Client: The target is a bacterial MmcQ-like protein: MTKKKTLEHWREVCSAKPGSEEQTPFGPETLVYKVGGKMFALLGITPPLSMNLKCDPQEALIIRESFSDVTPGYHMNKKHWNTINLESDLDPELIYGWIEDSYDLVVKGLPKSTRQALERGENTED

The starting antibody Fv, numbered sequentially along each chain, is: VH: EVQLVQSGAEVKKPGESLKISCKGSGYISKSILFGWVRQMPGKGLEWMGIIYLSDSDTRYSPSFQGQVTISADKSITTAYLQWSSLKASDTAMYYCARGVHKFGFHYWGQGTLVTVSS VL: DIVMTQTPLSSPVTLGQPASISCRSSQSLRSKGGLNYLSWLQQRPGQPPRLLIYDASYQASGVPDRFSGSGAGTDFTLKISRVEAEDVGVYYCMQTLQEPYTFGGGTKVEIK

Here is the predicted structure of the unmutated complex.
Amino acid sequence: MTKKKTLEHWREVCSAKPGSEEQTPFGPETLVYKVGGKMFALLGITPPLSMNLKCDPQEALIIRESFSDVTPGYHMNKKHWNTINLESDLDPELIYGWIEDSYDLVVKGLPKSTRQALERGENTED
Amino acid sequence: EVQLVQSGAEVKKPGESLKISCKGSGYISKSILFGWVRQMPGKGLEWMGIIYLSDSDTRYSPSFQGQVTISADKSITTAYLQWSSLKASDTAMYYCARGVHKFGFHYWGQGTLVTVSS
Amino acid sequence: DIVMTQTPLSSPVTLGQPASISCRSSQSLRSKGGLNYLSWLQQRPGQPPRLLIYDASYQASGVPDRFSGSGAGTDFTLKISRVEAEDVGVYYCMQTLQEPYTFGGGTKVEIK
Repeated sequence: MTKKKTLEHWREVCSAKPGSEEQTPFGPETLVYKVGGKMFALLGITPPLSMNLKCDPQEALIIRESFSDVTPGYHMNKKHWNTINLESDLDPELIYGWIEDSYDLVVKGLPKSTRQALERGENTED
Repeated sequence: EVQLVQSGAEVKKPGESLKISCKGSGYISKSILFGWVRQMPGKGLEWMGIIYLSDSDTRYSPSFQGQVTISADKSITTAYLQWSSLKASDTAMYYCARGVHKFGFHYWGQGTLVTVSS
Repeated sequence: DIVMTQTPLSSPVTLGQPASISCRSSQSLRSKGGLNYLSWLQQRPGQPPRLLIYDASYQASGVPDRFSGSGAGTDFTLKISRVEAEDVGVYYCMQTLQEPYTFGGGTKVEIK
């Protein structure tokens, strides 16, 4: 899969999350995906292609120990964020799961009213 | 590295109970689902249901609701498929599969042949 | 339920020639973000299913380049550019947009 096709795929996956909004607050080289105003994924489009995902701190340590292509969050809180090398041979199933986990962590931390608004407004998907 | 290993083939009589297993190996995130798929002899694939490992949420195909029980033990990353009273029509190959919600089943077990005959 | 319709039911092919398998869904499988929740599986004789293609067009790890998927929405195609003896088996499409997840009826690829 080419770098262009790889980038497009992960943009589509992040965009498909309910209530996901893509922004470029740090310029065009980083795509930021938010739900309820909070970041759940950052996609670095300048090679080497990478994604930052939020993670439970203990789980983050396990993942980094298990996968050399996962490192402490670049320019992010290293306790709570991992950086995923998207040009690696990592199984896409792992990456899908880590995106889901990051999204769920962020949503769990949102105010109740915001969570309820996501449920009401997300009949367009799922 | 990811492997799904299912319990061995079973030969049973109608009315007997049965619980078959599917053990996953390798790293498993909170978002991993285990699914069960039936293939009757000479037929296609039928989705039976899934279990969402993070909260044990279990979803069944309407065709299998009330006919089987899907469960899991997440401490040993094992999913189960269970019948309280087998019928001859339950004779089939049963596959477990693993994936993430909506993103398909990326790994499949070797299958468990269940034969129910008098 | 989303009905998945595969054609043809059987595809006898000469070695080295292409094969093309169609899958149609009774409703769109496309997400808001542009994903198509459609997979292609291969089942060789006596073997479990194996993932070939995910999200309509992305090859799974270890899948030869001769396998390609295309399409969007309701119409999807699996192509084998040059059929090899090891490609004999039954091919299934599967949707995972909504429960119950459903499969196409299968297409048998065989060497004539």

Consultant: Every structure and outcome we discuss is a computed prediction, and none is a measurement.

Client: On the heavy chain (HC), His106 rests against target Glu93. What does tyrosine in place of HC His106 do?

Consultant: It is predicted to be neutral, so histidine stays. Tyrosine reaches target Tyr96 as well as Glu93, but contacts elsewhere come and go, with no clear net gain.

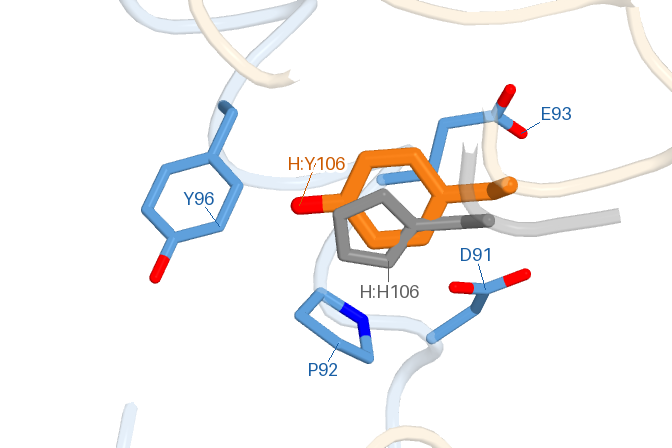
Tyrosine (orange) in place of HC His106 (gray), with target Asp91, Pro92, Glu93 and Tyr96 (blue). Here and below, any dashes link polar atoms that lie close in one sampled model; the text goes by what most predictions agree on, which may be fewer bonds.

Client: HC Ser31 touches target Gly97 and Glu100, and hydrogen-bonds to Asp101 through both backbone and side chain. What about tyrosine in its place?

Consultant: Predicted affinity decreases sharply, and the complex cannot be modelled reliably. A bulky ring probably cannot fit where the small serine bonds to the helix.

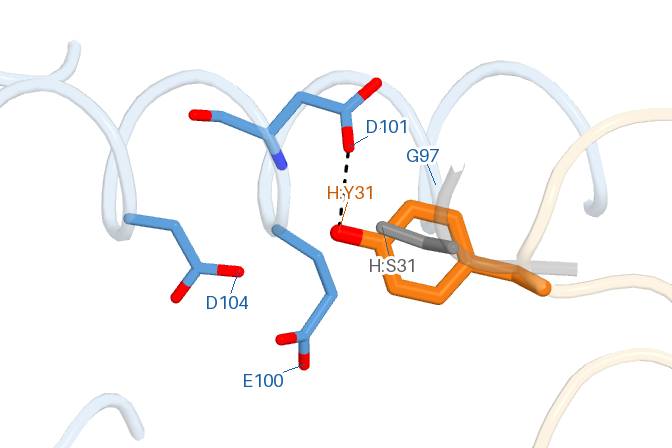
Tyrosine in place of HC Ser31, with target Gly97, Glu100, Asp101 and Asp104.

Client: On the light chain (LC), Tyr58 lies against target Met1, Lys5 and His9. And asparagine in place of LC Tyr58?

Consultant: That mutation is predicted to be deleterious. Asparagine only grazes target Lys5 and His9, likely because it lacks the ring's broad surface.

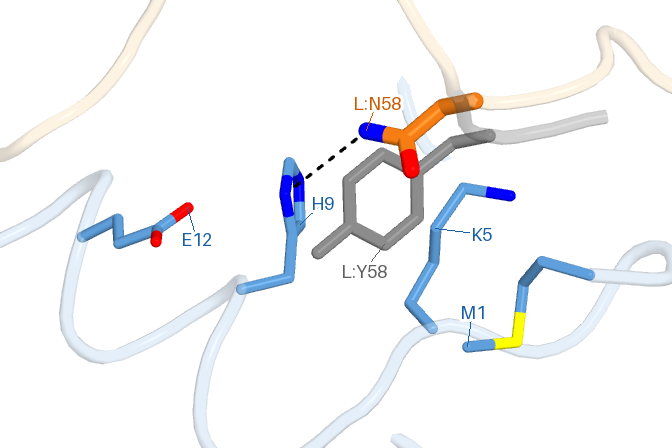
Asparagine in place of LC Tyr58, with target Met1, Lys5 and His9.

Client: How about leucine in place of HC Val100, which sits against target Tyr96, Gly97 and Glu100?

Consultant: Predicted affinity decreases greatly, and no dependable binding arrangement emerges. Glycine lets a partner come very close to the helix, so even one extra carbon may crowd this spot.

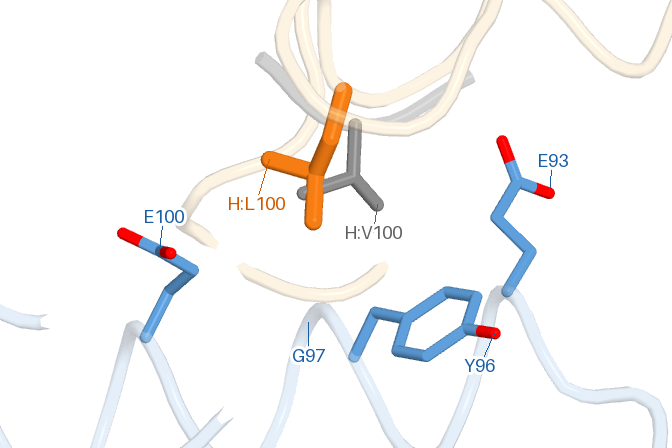
Leucine in place of HC Val100, with target Tyr96, Gly97 and Glu100.

Client: Back beside target Met1, Lys5 and His9, what does phenylalanine in place of LC Tyr58 do?

Consultant: Predicted affinity holds about level, and tyrosine stays. Phenylalanine covers target Lys4, Lys5 and His9. Set beside the asparagine variant, this suggests the ring matters more than its hydroxyl.

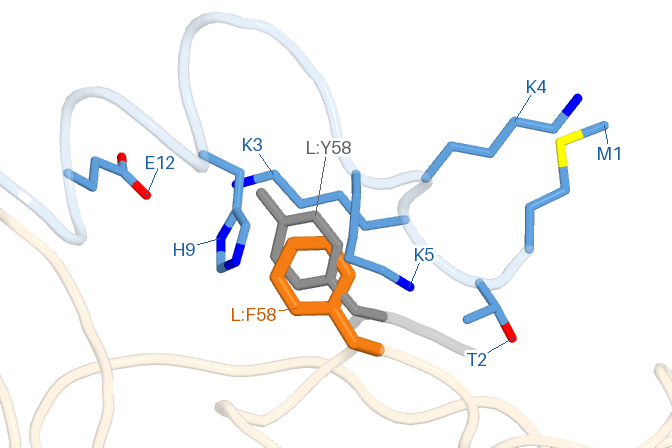
Phenylalanine in place of LC Tyr58, with target Met1, Lys4, Lys5 and His9.

Client: HC Ser29 lightly brushes target Gly97, Trp98 and Asp101. What happens with proline in its place?

Consultant: Predicted affinity increases, and this becomes the working design. Proline nestles against target Leu94, Gly97 and Trp98. Its nonpolar ring plausibly suits that patch and may stiffen the binder's loop. Elsewhere, LC Tyr54 gains a hydrogen bond to target Lys5, and LC Tyr58 one to target His9.

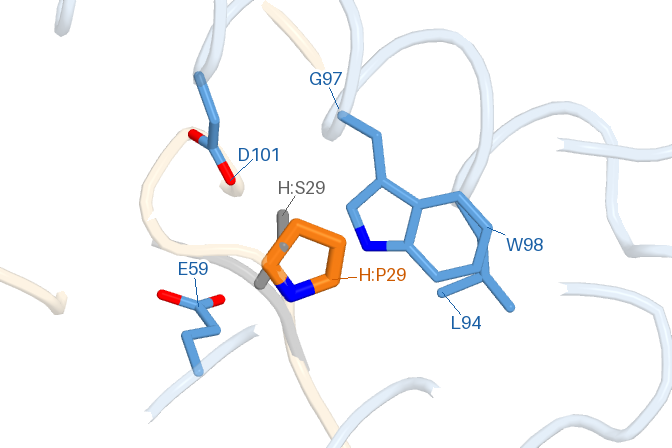
Proline in place of HC Ser29, with target Leu94, Gly97 and Trp98.

Client: And alanine in place of LC Ser31, which just reaches target Ala16?

Consultant: It is predicted to be beneficial and joins the proline in the working design. Alanine makes only a glancing contact with target Asp126, so the contacts do not explain the gain.

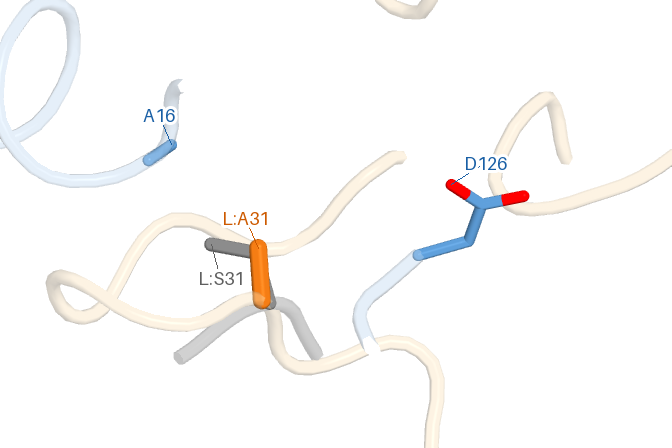
Alanine in place of LC Ser31, with target Ala16 and Asp126.

Client: HC Arg98 lies along target Glu93 and forms a salt bridge with it. What about threonine in its place?

Consultant: Predicted affinity decreases, so arginine stays. Threonine hardly reaches the glutamate, and HC Tyr107 loses its packing against target Asp91. Losing the charge pair is the likely cost.

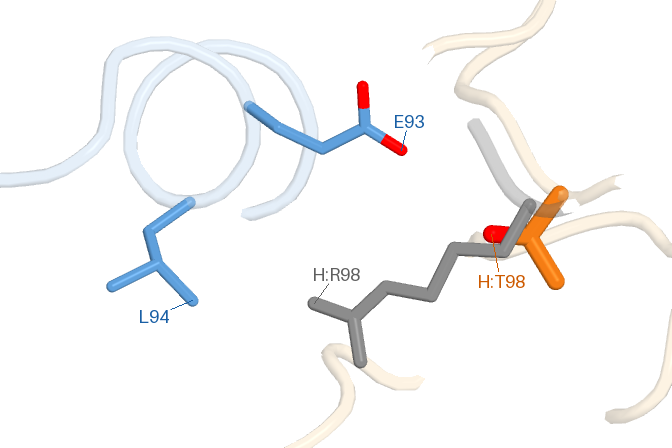
Threonine in place of HC Arg98, with target Glu93 and Leu94.

Client: What does arginine in place of LC Gln59 do? The glutamine skims target Lys3.

Consultant: The variant is predicted to be neutral and is not kept. Arginine's contact with that lysine is just as faint, so its charge probably has little to act on.

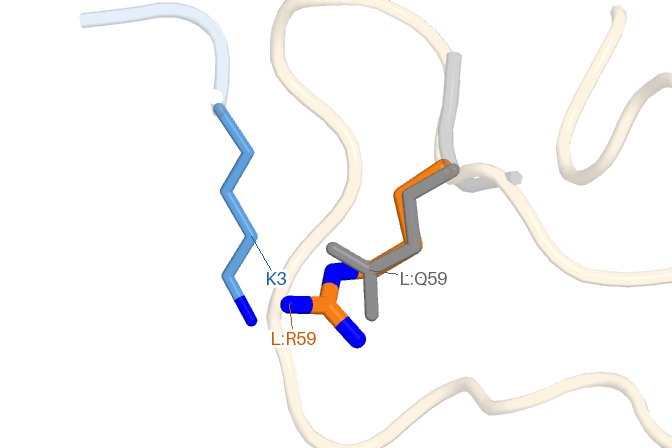
Arginine in place of LC Gln59, with target Lys3.

Client: In the working design, HC Val100 contacts target Glu93, Tyr96 and Gly97. How does tyrosine fare in its place?

Consultant: It is predicted to be strongly deleterious. Tyrosine hydrogen-bonds to target Lys17 and Glu100 and lies against Tyr96 and Glu100, but gives up Glu93 and Gly97. The new bonds apparently cannot replace valine's close fit.

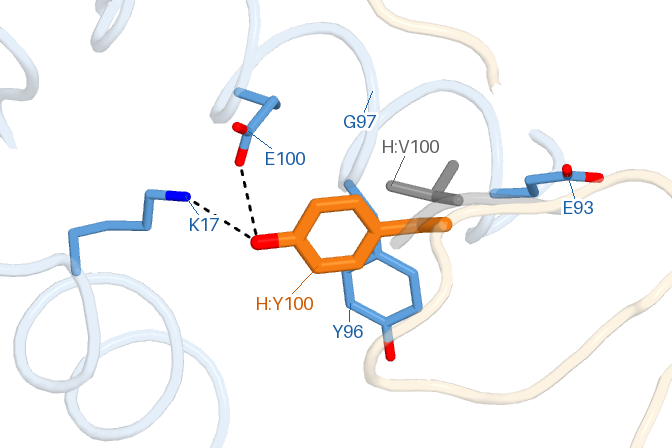
Tyrosine in place of HC Val100, with target Lys17, Tyr96, Gly97 and Glu100.

Client: And histidine in place of HC Val100, against the same target Glu93, Tyr96 and Gly97?

Consultant: Predicted affinity decreases steeply, leaving no trustworthy model of the complex. Leucine, tyrosine and histidine differ in chemistry but are all larger than valine, which points to limited room.

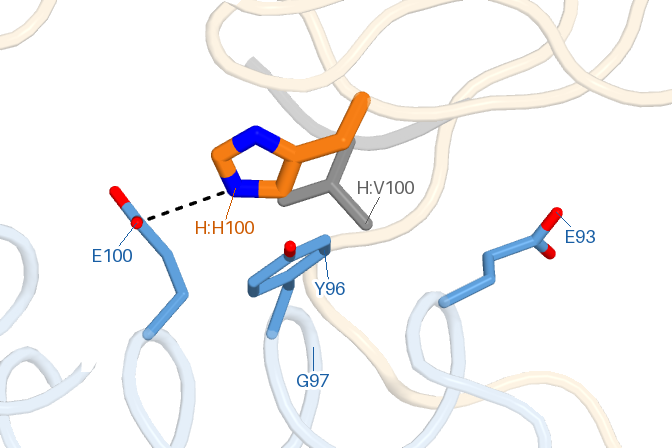
Histidine in place of HC Val100, with target Glu93, Tyr96 and Gly97.

Client: HC His101 grazes target Glu100. What about tyrosine in its place?

Consultant: Predicted affinity is essentially unchanged, and histidine remains. Tyrosine merely brushes target Glu122, suggesting that neither ring contributes much here.

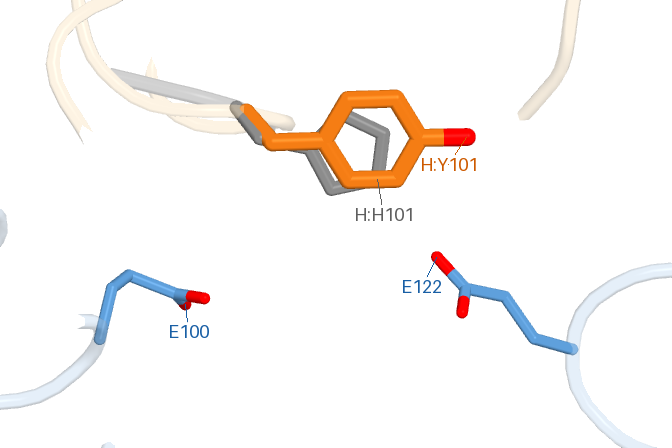
Tyrosine in place of HC His101, with target Glu100 and Glu122.

Client: LC Tyr54, in the framework, touches target Lys5 and Tyr96 and hydrogen-bonds to the lysine. What does tryptophan do in its place?

Consultant: This mutation is predicted to be neutral, so tyrosine stays. Tryptophan rests on target Pro92 and Tyr96 and hydrogen-bonds to the latter. The bond to target Lys5 disappears, as does that between LC Tyr58 and target His9, so gains and losses may cancel.

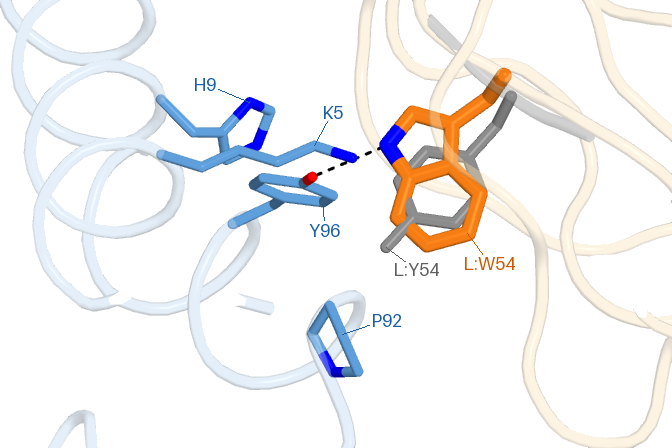
Tryptophan in place of LC Tyr54, with target Lys5, His9, Pro92 and Tyr96.

Client: HC Tyr107 leans on target Asp91 and Glu93, hydrogen-bonding to the aspartate. And glutamate in its place?

Consultant: That is predicted to be deleterious. Glutamate keeps no lasting contact with the target, probably because it lacks the ring and is repelled by the acidic pair.

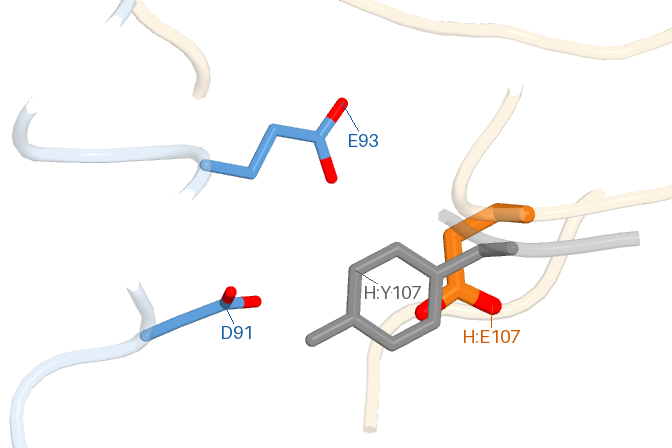
Glutamate in place of HC Tyr107, with target Asp91 and Glu93.

Client: What about phenylalanine in place of HC His106, which still touches target Glu93?

Consultant: Predicted affinity increases, and the working design takes the mutation. Phenylalanine spans target Glu93 and Tyr96, while HC Lys30 now meets target Glu59 and HC Ser31 hydrogen-bonds to the backbone of target Gly97. Tyrosine here reaches the same two residues without benefit, perhaps because its hydroxyl is awkward to accommodate. That variant lacks the proline and alanine, however, so the comparison is imperfect.

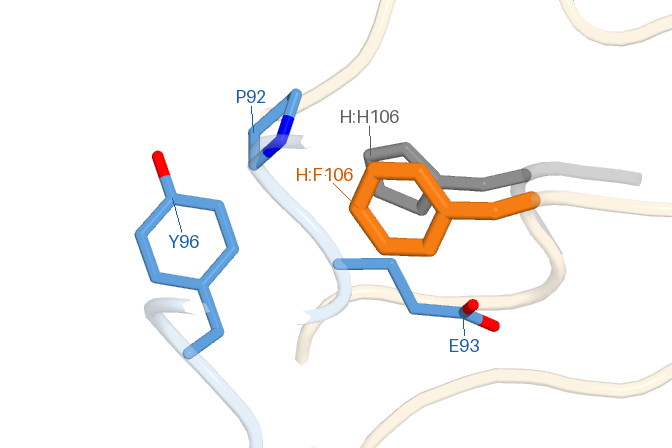
Phenylalanine in place of HC His106, with target Pro92, Glu93 and Tyr96.

Client: Which variant ranks highest overall?

Consultant: The one combining HC Pro29, LC Ala31 and HC Phe106. Its predicted affinity is far above the starting design's, and its interface is modelled with confidence.

Its sequence is: VH: EVQLVQSGAEVKKPGESLKISCKGSGYIPKSILFGWVRQMPGKGLEWMGIIYLSDSDTRYSPSFQGQVTISADKSITTAYLQWSSLKASDTAMYYCARGVHKFGFFYWGQGTLVTVSS VL: DIVMTQTPLSSPVTLGQPASISCRSSQSLRAKGGLNYLSWLQQRPGQPPRLLIYDASYQASGVPDRFSGSGAGTDFTLKISRVEAEDVGVYYCMQTLQEPYTFGGGTKVEIK

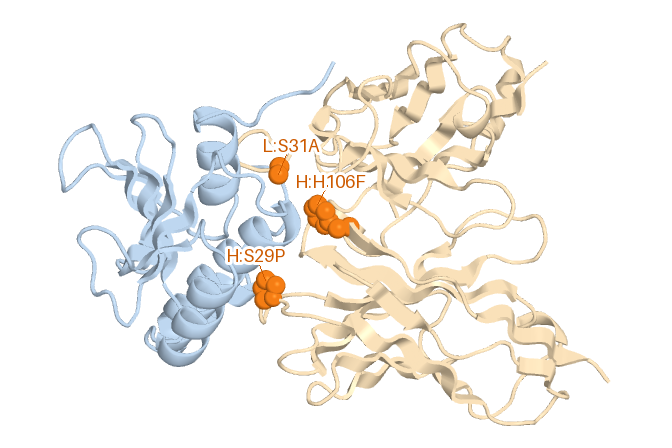
The whole final complex, with the target pale blue, the binder pale orange and the side chains that differ from the start as orange spheres.

Client: So what does this target want from a binder?

Consultant: The predictions favor a close fit along the target helix from Pro92 to Asp101. Around target Gly97, that means compact side chains: proline at HC 29, a hydrogen-bonding serine at HC 31 and valine at HC 100.

Aromatic rings flank them. HC Phe103, HC Phe106 and LC Tyr54 gather around target Tyr96, while HC Tyr27 covers target Ile63, Phe67, Leu94 and Trp98, though no variant tests HC 27 or HC 103. The target's acidic Glu93 and Asp91 favor a positive charge at HC 98 and tyrosine at HC 107. Target Lys5 and His9 favor a ring at LC 58, and alanine is preferred at LC 31 for reasons that remain unclear.

LC 54, LC 59 and HC 101 tolerate the substitutions tried. The predictions argue against removing the ring at LC 58, losing the salt bridge at HC 98, placing an acid at HC 107 and, above all, adding bulk at HC 31 or HC 100.